Shaping a minibinder against a DUF4440 protein

Our target is a DUF4440 domain-containing protein from Actinomycetes, possibly just one domain of it.

Target sequence: MPGTDHGIVRDVLDEWKAGIDAHDPARVAAVFTDDAVFQGLHPYTVGRDGVFAYYDGQPQGLTVTYRVEEVRRPADGVLLGYGRADFTRADGTMIPLMLGVVVIHTGDGWRIQQYQVSAVPS

The site spans a helix, nearby loops and two strand residues. Facing it is a helical minibinder of 86 residues.

Starting binder: SMSEKELFNLGREAFKLLDRKMLAAKSEEERERALEAAFRMVAEAGVTDDEVREVAEYMLNFARGDERLMREIARAARRLLREGGR

In silico complex, binder last:
Amino acid sequence: MPGTDHGIVRDVLDEWKAGIDAHDPARVAAVFTDDAVFQGLHPYTVGRDGVFAYYDGQPQGLTVTYRVEEVRRPADGVLLGYGRADFTRADGTMIPLMLGVVVIHTGDGWRIQQYQVSAVPS
Amino acid sequence: SMSEKELFNLGREAFKLLDRKMLAAKSEEERERALEAAFRMVAEAGVTDDEVREVAEYMLNFARGDERLMREIARAARRLLREGGR
């Protein structure tokens, strides 16, 4: 549903993007649940501290654009989002990734509980 | 020996230092000094040869997309392994 479910996934990823673009790893980590399984390439981590560490280590000036290709609702309060995430370095070099997320409805809103990327060969 | 989390954090801190210095670097000599500073941090943590390789892998992940920097990181890691008998 491009309205509600797709919009929910986009709203979550917009906040994720905002944190990355600002080089604000605490803001990025807040988009995730406190038990989130996260793999931004390697190694995977569990919890917000790992998300923080991953994005804290990214180079200055890194930004991201994304496109949501697929959304599924396997259960009430659970969304699967899948699509493309293109990270751009300060010098304009682009790193294309495929991104899969599980987004869940918590008492504080929708949050990412699982995050997985894979490389797109160039 | 260090845990995987500790090695990741060492790689993160070494790369952050490297990245900041590379942004300020205006010469090949300054780039080389940036690499030396980052890998001195790694060496001073008291890591084994296998741990140096793991830390370098995390730094390469952070440098992804910057082929020159990735080659520089790899060369600096190999240099550290040779110099320390590591």
């Amino acid at each position: 549903m491009p309205g509600t479910d797709h919009g929910i996934v986009r709203d979550v990823l917009d906040e994720w993007k905002a944190g990355i673009d600002a080089h604000d790893p605490a803001r990025v980590a807040a988009v995730f649940t406190d038990d989130a399984v996260f793999q931004g390439l390697h190694p995977y981590t569990v919890g917000r501290d790992g998300v923080f560490a991953y994005y804290d280590g990214q180079p200055q000036g890194l930004t991201v654009t994304y496109r949501v290709e697929e959304v599924r609702r396997p259960a009430d309060g659970v969304l699967l989002g899948y699509g493309r995430a293109d990270f751009t370095r300060a010098d304009g070099t682009m790193i294309p990734l495929m991104l899969g997320v599980v987004v869940i409805h918590t008492g504080d809103g929708w949050r990412i509980q699982q995050y997985q990327v894979s490389a797109v060969p160039s | 020996s260090m845990s995987e989390k500790e090695l990741f954090n060492l790689g993160r801190e070494a790369f952050k230092l490297l990245d900041r210095k590379m942004l300020a670097a205006k010469s090949e000599e300054e780039r080389e000094r940036a690499l030396e500073a980052a890998f001195r941090m790694v060496a001073e943590a008291g890591v084994t040869d296998d741990e140096v390789r793991e830390v370098a892998e995390y730094m390469l992940n952070f440098a992804r997309g910057d082929e020159r920097l990735m080659r520089e990181i790899a060369r600096a890691a190999r240099r550290l392994l040779r110099e320390g008998g590591r």

The binder's first helix lies along target Ala53, Asp56, Gly57, Pro59 and Gln60. Its third helix and the following loop reach target Leu41, Arg89 and Ile95, and both helices touch target Pro43. All structures and outcomes here are computed, by comparing predicted complexes, and nothing is measured. Each step edits the best design so far and is judged against it. The edited residues are always the binder's, and the residues they touch are the target's.

Step 1. We begin with tryptophan in place of Phe8 and histidine in place of Tyr58. Both original rings rest on target Pro43, and Phe8 also meets Ala53. Computed binding goes down sharply, and the prediction no longer places the binder reliably. The larger indole may crowd the site, or histidine may suit the proline poorly. We keep the starting design.

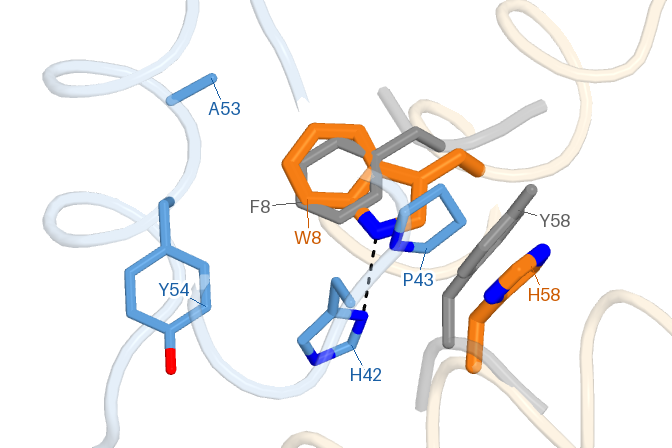
Trp8 and His58 near target Pro43 and Ala53, with old side chains gray, new ones orange and target residues blue. Dashes in these pictures mark polar contacts in a single prediction; the description keeps to bonds found in a majority of the models.

Step 2. Now lysine goes in place of Arg12, and serine in place of Phe62. The arginine lies across target Ala53 and Gly57 and forms a salt bridge with Asp56. Phe62 covers Gly57 and Gln58, with a backbone hydrogen bond to Arg89. Computed binding falls far, leaving no dependable complex, and we discard the pair. Lysine keeps the charge but lacks the flat guanidinium group, and serine gives up a whole ring, so either could be responsible.

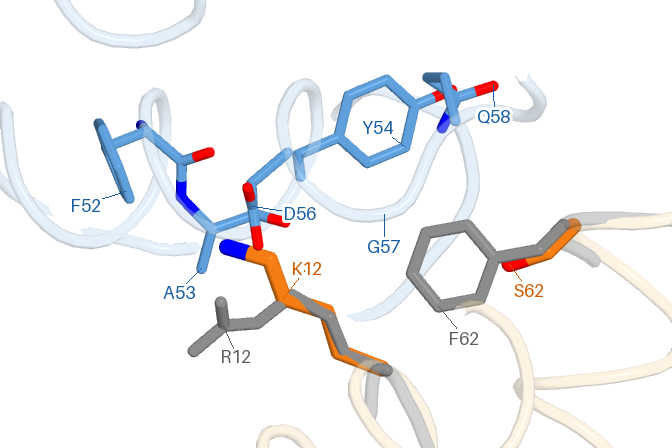
Ser62 and Lys12 with target Ala53, Asp56, Gly57 and Gln58.

Step 3. Next comes tyrosine in place of Phe62, by target Gly57 and Gln58, with lysine in place of Arg64, a loop residue lying against Leu41 and Ile95. Down goes computed binding, a long way, and the binder's position becomes uncertain. Perhaps the added hydroxyl has no room, or lysine covers the nonpolar pair less well. Neither edit stays.

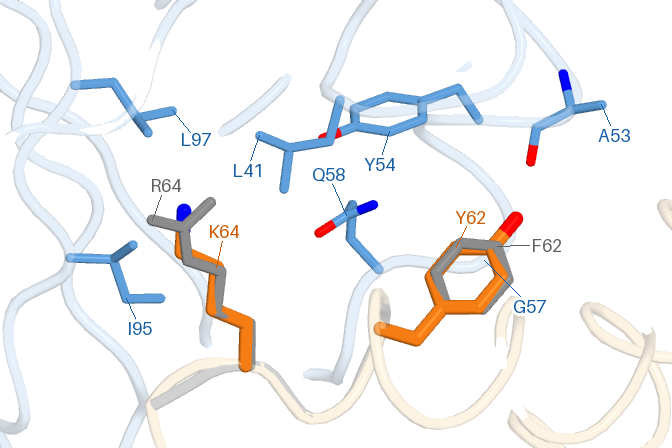
Tyr62 and Lys64 with target Leu41, Gly57, Gln58 and Ile95.

Step 4. Here we have glutamate in place of Ala37, valine in place of Ala56, asparagine in place of Tyr58 and lysine in place of Arg68. Of the old residues, only Tyr58 steadily touches the target, at Pro43. Computed binding goes up, and all four edits carry forward. Asn58 just grazes target His42, and the other three remain out of contact. Binder Phe8 and Phe62 now reach His42, and Asn61 hydrogen-bonds to the backbone of Leu41, while Glu4 leaves Pro43 and Arg64 leaves Ile95. A smaller residue at 58 may let the binder settle differently, though we cannot credit one edit.

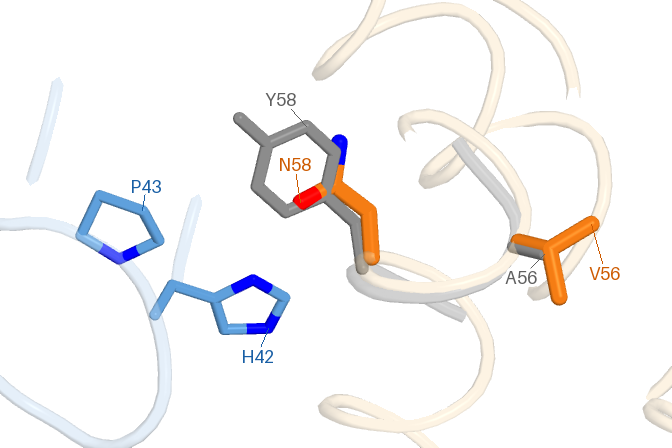
Asn58 and Val56 with target His42 and Pro43.

Step 5. We try methionine in place of Glu4, now clear of the target, and aspartate in place of Arg12, the partner of target Asp56. The result is a steep drop in computed binding, with no convincing placement, so both are dropped. Charge reversal is the likely cause, since it would replace a salt bridge with two carboxylates facing each other.

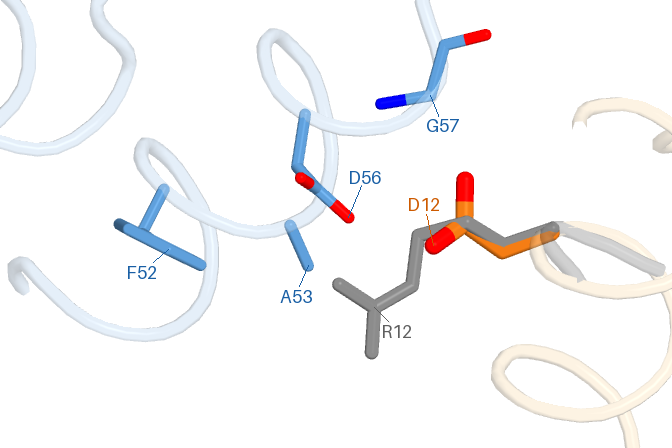
Asp12 with target Ala53, Asp56 and Gly57.

Step 6. Take isoleucine in place of Leu23, which touches target Gln60 from the first helix, and phenylalanine in place of Arg64, which leans on Leu41. Computed binding rises, making this the best design so far. Ile23 keeps the Gln60 contact. Phe64 spans both Leu41 and Ile95, and its backbone hydrogen-bonds to Arg89. A ring plausibly suits those two nonpolar side chains better than a charged group does, although isoleucine may contribute too.

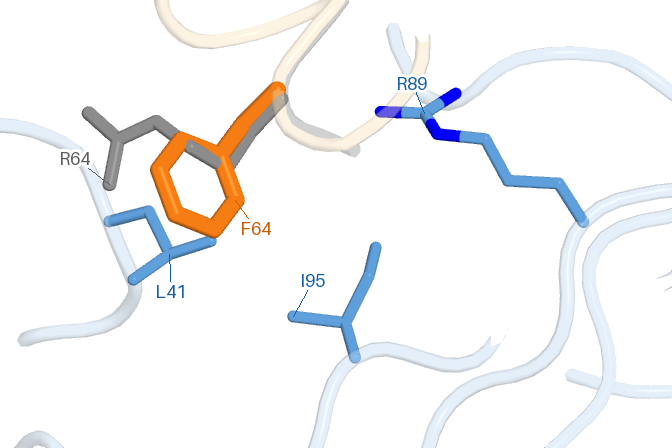
Phe64 with target Leu41, Arg89 and Ile95.

Step 7. This time leucine goes in place of Phe8, Phe15 and Phe62, and valine in place of Ala63. The rings cover, respectively, target His42 and Ala53; Pro59; and His42, Gly57 and Gln58. Ala63 makes a backbone hydrogen bond to Arg89. Computed binding plunges, no reliable arrangement emerges, and we keep none of these. Leucine is nonpolar but offers no broad, flat face, and branched valine may also strain the end of the third helix.

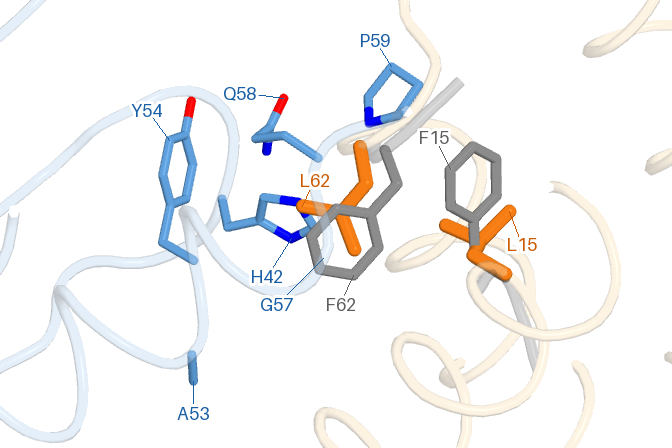
Leu62 and Leu15 with target His42, Gly57, Gln58 and Pro59.

Step 8. Consider glutamate in place of Lys16, histidine in place of Phe62, and proline in place of both Asn61 and Gly65. Lys16 forms a salt bridge with target Asp56, Asn61 and Phe62 both meet His42, and Gly65 brushes Arg89, Thr93 and Ile95. Computed binding goes down heavily, without a trustworthy complex, so the set is discarded. Glutamate could repel Asp56, and the prolines could distort the third helix and its loop.

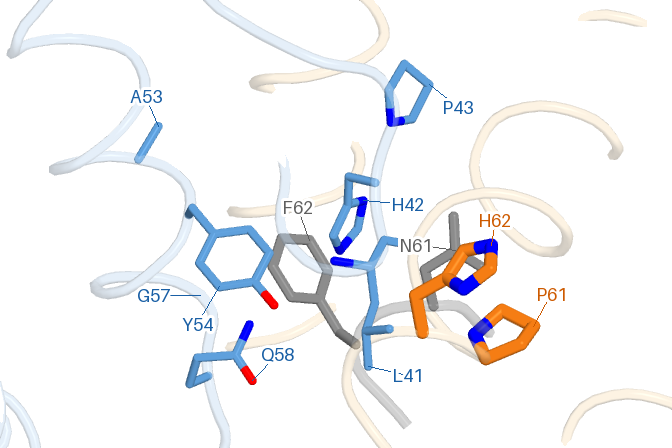
His62 and Pro61 with target Leu41, His42, Gly57 and Gln58.

Step 9. We put serine in place of Asp19, leucine in place of Ile23, tyrosine in place of Asn58 and glycine in place of Asn61. Asp19 touches target Pro59 and hydrogen-bonds to the backbone of Gln60. Ile23 meets Gln60, and both asparagines lie near His42. Computed binding is far lower, and the edits are set aside. Ser19 keeps Pro59 but loses the hydrogen bond, Leu23 moves to Pro59, Tyr58 returns to Pro43, and Gly61 only skims the target. Binder Phe15 leaves Pro59, and Phe62 trades His42 and Gln58 for Tyr54. The binder seems to shift, gaining some contacts that apparently do not repay those it loses.

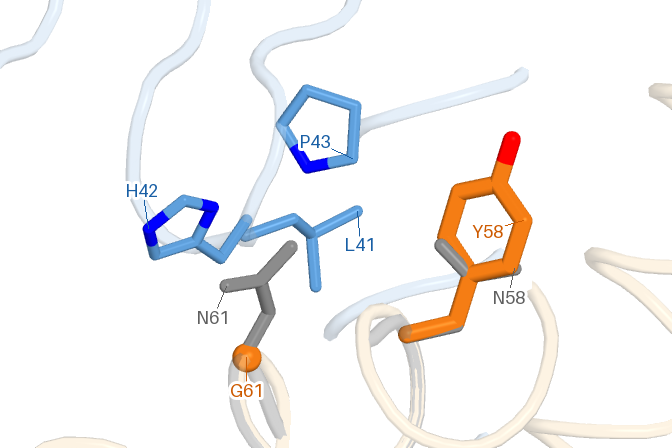
Gly61 and Tyr58 with target Leu41, His42 and Pro43.

Step 10. Now we have leucine in place of Asn61, beside target His42, and tyrosine in place of Phe64, over Leu41 and Ile95. Up goes computed binding, and we keep both. Leu61 still meets His42, and Tyr64 retains both nonpolar contacts and the backbone bond to Arg89, while binder Phe62 loses its own bond to Arg89. These contacts do not explain the gain. Leucine's greater preference for helices is one possibility.

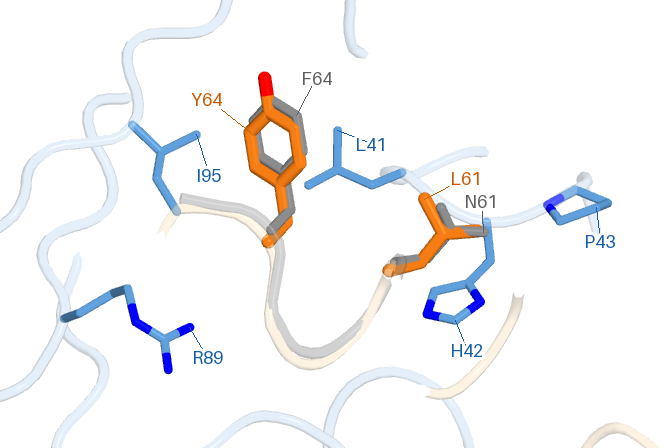
Tyr64 and Leu61 with target Leu41, His42, Arg89 and Ile95.

Step 11. Tyrosine goes in place of Phe15, which sits on target Pro59, and aspartate in place of Tyr64, on Leu41 and Ile95. Computed binding drops steeply, with the placement unresolved, and neither is retained. A carboxylate would be a poor neighbor for that nonpolar patch, though the extra hydroxyl at 15 could also interfere.

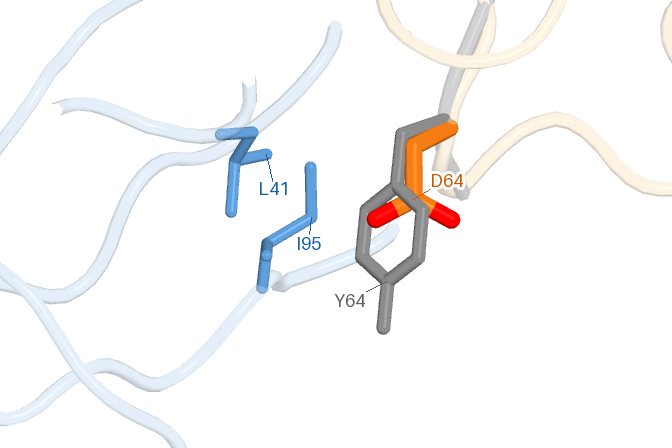
Asp64 with target Leu41 and Ile95.

Step 12. Next is phenylalanine in place of Asp19, which bonds to the backbone of target Gln60, and lysine in place of Leu61, against His42. We see a large fall in computed binding and no settled complex, so we keep the previous design. Phenylalanine cannot make that side-chain hydrogen bond, and lysine may bring charge into a sheltered spot.

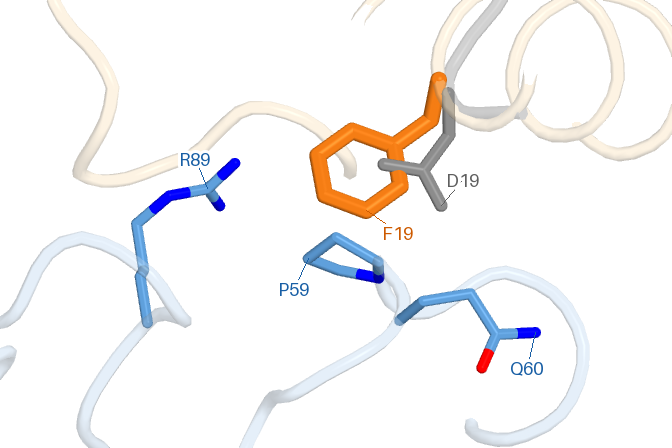
Phe19 with target Pro59, Gln60 and Arg89.

Step 13. Along the first helix, we put arginine in place of Phe8, by target His42 and Ala53, and alanine in place of Phe15, on Pro59. Computed binding goes far down, the binder finds no clear seat, and both edits are dropped. Removing two rings together probably strips away much of this helix's nonpolar contact surface.

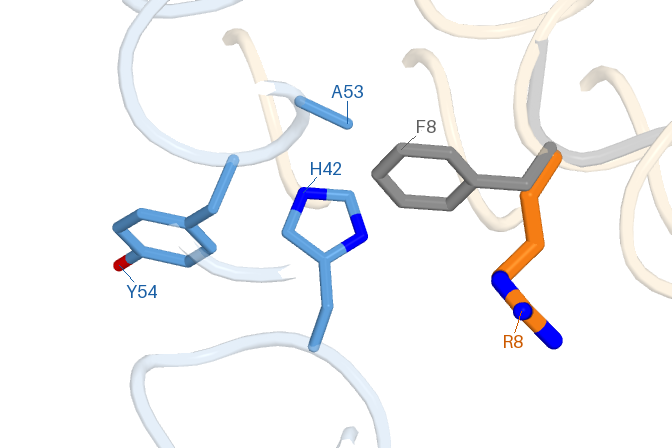
Arg8 with target His42, Ala53 and Tyr54.

Step 14. Here methionine goes in place of Arg12, paired with target Asp56, and tryptophan in place of Phe62, over His42, Gly57 and Gln58. Computed binding sinks a long way, and the complex is too uncertain to interpret. Methionine offers length without charge, and tryptophan may be too bulky so near the target's backbone. Neither carries forward.

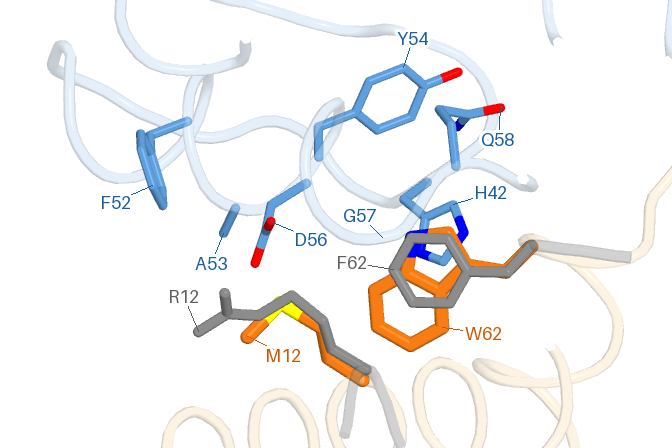
Trp62 and Met12 with target His42, Asp56, Gly57 and Gln58.

Step 15. We try glutamine in place of Phe8, which touches target His42 and Ala53, and glycine in place of Tyr64, which covers Leu41 and Ile95. Computed binding goes down, and we keep the rings. Gln8 makes no lasting contact, and Gly64 retains only the backbone bond to Arg89. Binder Leu61 gains a backbone bond to His42 and Phe62 reaches Tyr54, while Asp66 stops lying against Arg89. The binder still finds the site, which suggests that these two rings help without being indispensable.

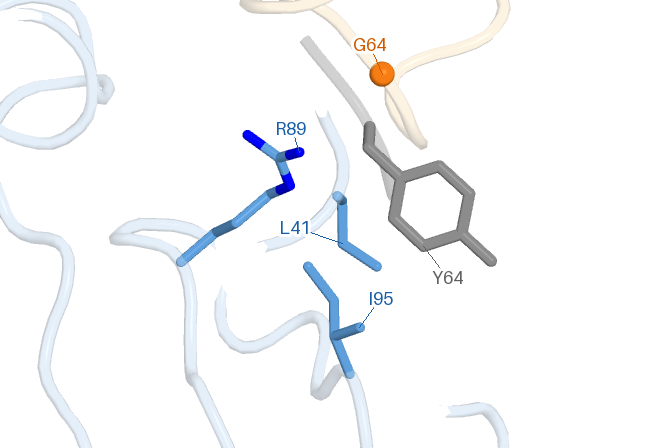
Gly64 with target Leu41, Arg89 and Ile95.

Step 16. Take methionine in place of Lys16 and asparagine in place of the loop residue Asp66. Lys16 has its salt bridge with target Asp56, while Asp66 has one with Arg89 and also sits near the like-charged Asp91. Computed binding falls sharply, leaving no credible placement, and the pair is discarded. Losing two salt bridges probably outweighs any relief near Asp91.

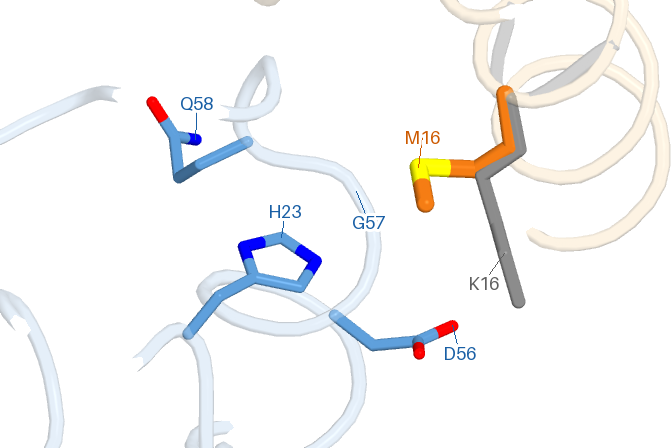
Met16 with target Asp56, Gly57 and Gln58.

Step 17. Now histidine goes in place of Arg12, at target Ala53, Asp56 and Gly57, and glutamine in place of Leu61, at His42. The drop in computed binding is large, the arrangement is unreliable, and neither edit stays. Shorter and mostly neutral, histidine is unlikely to reproduce the salt bridge. Position 61 has tolerated a polar asparagine, which points tentatively to position 12.

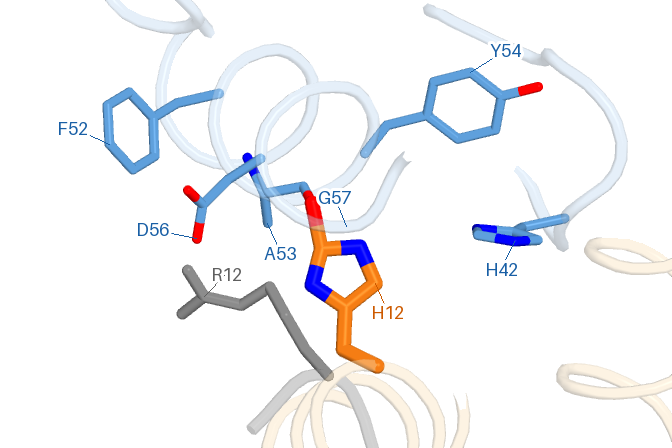
His12 with target Ala53, Asp56 and Gly57.

Step 18. We put leucine in place of Phe15, on target Pro59, and aspartate in place of Lys16, beside Asp56. Computed binding comes out much lower, with no stable placement, and we drop both. Aspartate would add negative charge where binder Glu13 already approaches Asp56, and leucine may cover the proline less fully.

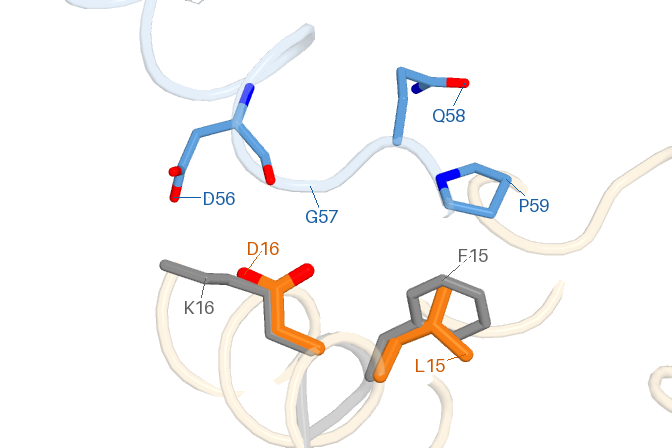
Asp16 and Leu15 with target Asp56 and Pro59.

Step 19. Consider glutamine in place of Arg12, histidine in place of Asp19, tyrosine in place of Phe62 and arginine in place of Tyr64. The old residues meet target Asp56, Gln60, Gly57 and Leu41, respectively, among others. Computed binding goes down greatly, no dependable complex appears, and the edits are discarded. A salt bridge, a hydrogen bond and two aromatic contacts are at stake together, so we cannot single out a cause.

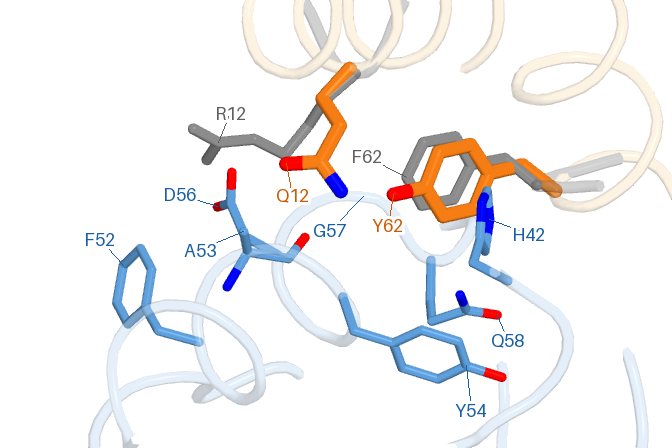
Tyr62 and Gln12 with target His42, Asp56, Gly57 and Gln58.

The best design overall comes from step 10 and carries the edits of steps 4, 6 and 10. Its computed binding is far above that of the start, and its interface is predicted with confidence.

Final binder: SMSEKELFNLGREAFKLLDRKMIAAKSEEERERALEEAFRMVAEAGVTDDEVREVVENMLLFAYGDEKLMREIARAARRLLREGGR

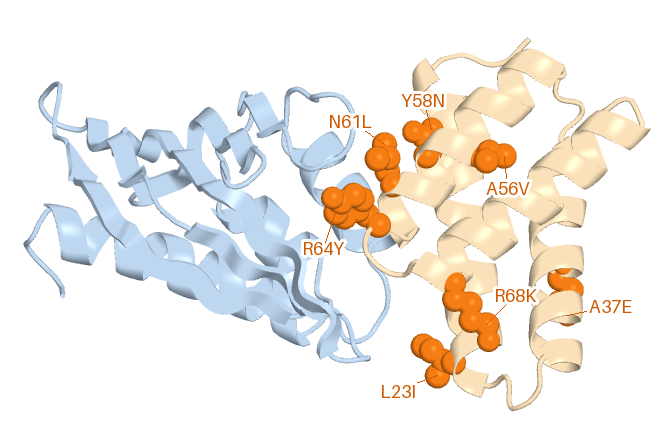
The whole final complex, with the target pale blue, the binder pale orange and side chains that differ from the start as orange spheres.

So what does this target want? Edits always came in groups, so each preference is an inference. The predictions favor positive charge toward target Asp56, from binder Arg12 and Lys16. They favor phenylalanine at binder positions 8, 15 and 62, covering target His42, Ala53, Gly57, Gln58 and Pro59, and an aromatic ring at 64 over Leu41 and Ile95. Around these, binder Asp19 bonds to the backbone of target Gln60, Ile23 rests on Gln60, Asp66 pairs with Arg89, and Leu61 meets His42, with the small Asn58 nearby.

The predictions argue against acidic or neutral replacements at binder positions 12 and 16, aspartate at 64, and prolines around the end of the third helix. Even similar side chains deserve caution: every variant that changes Arg12, Phe15 or Phe62 has far lower computed binding.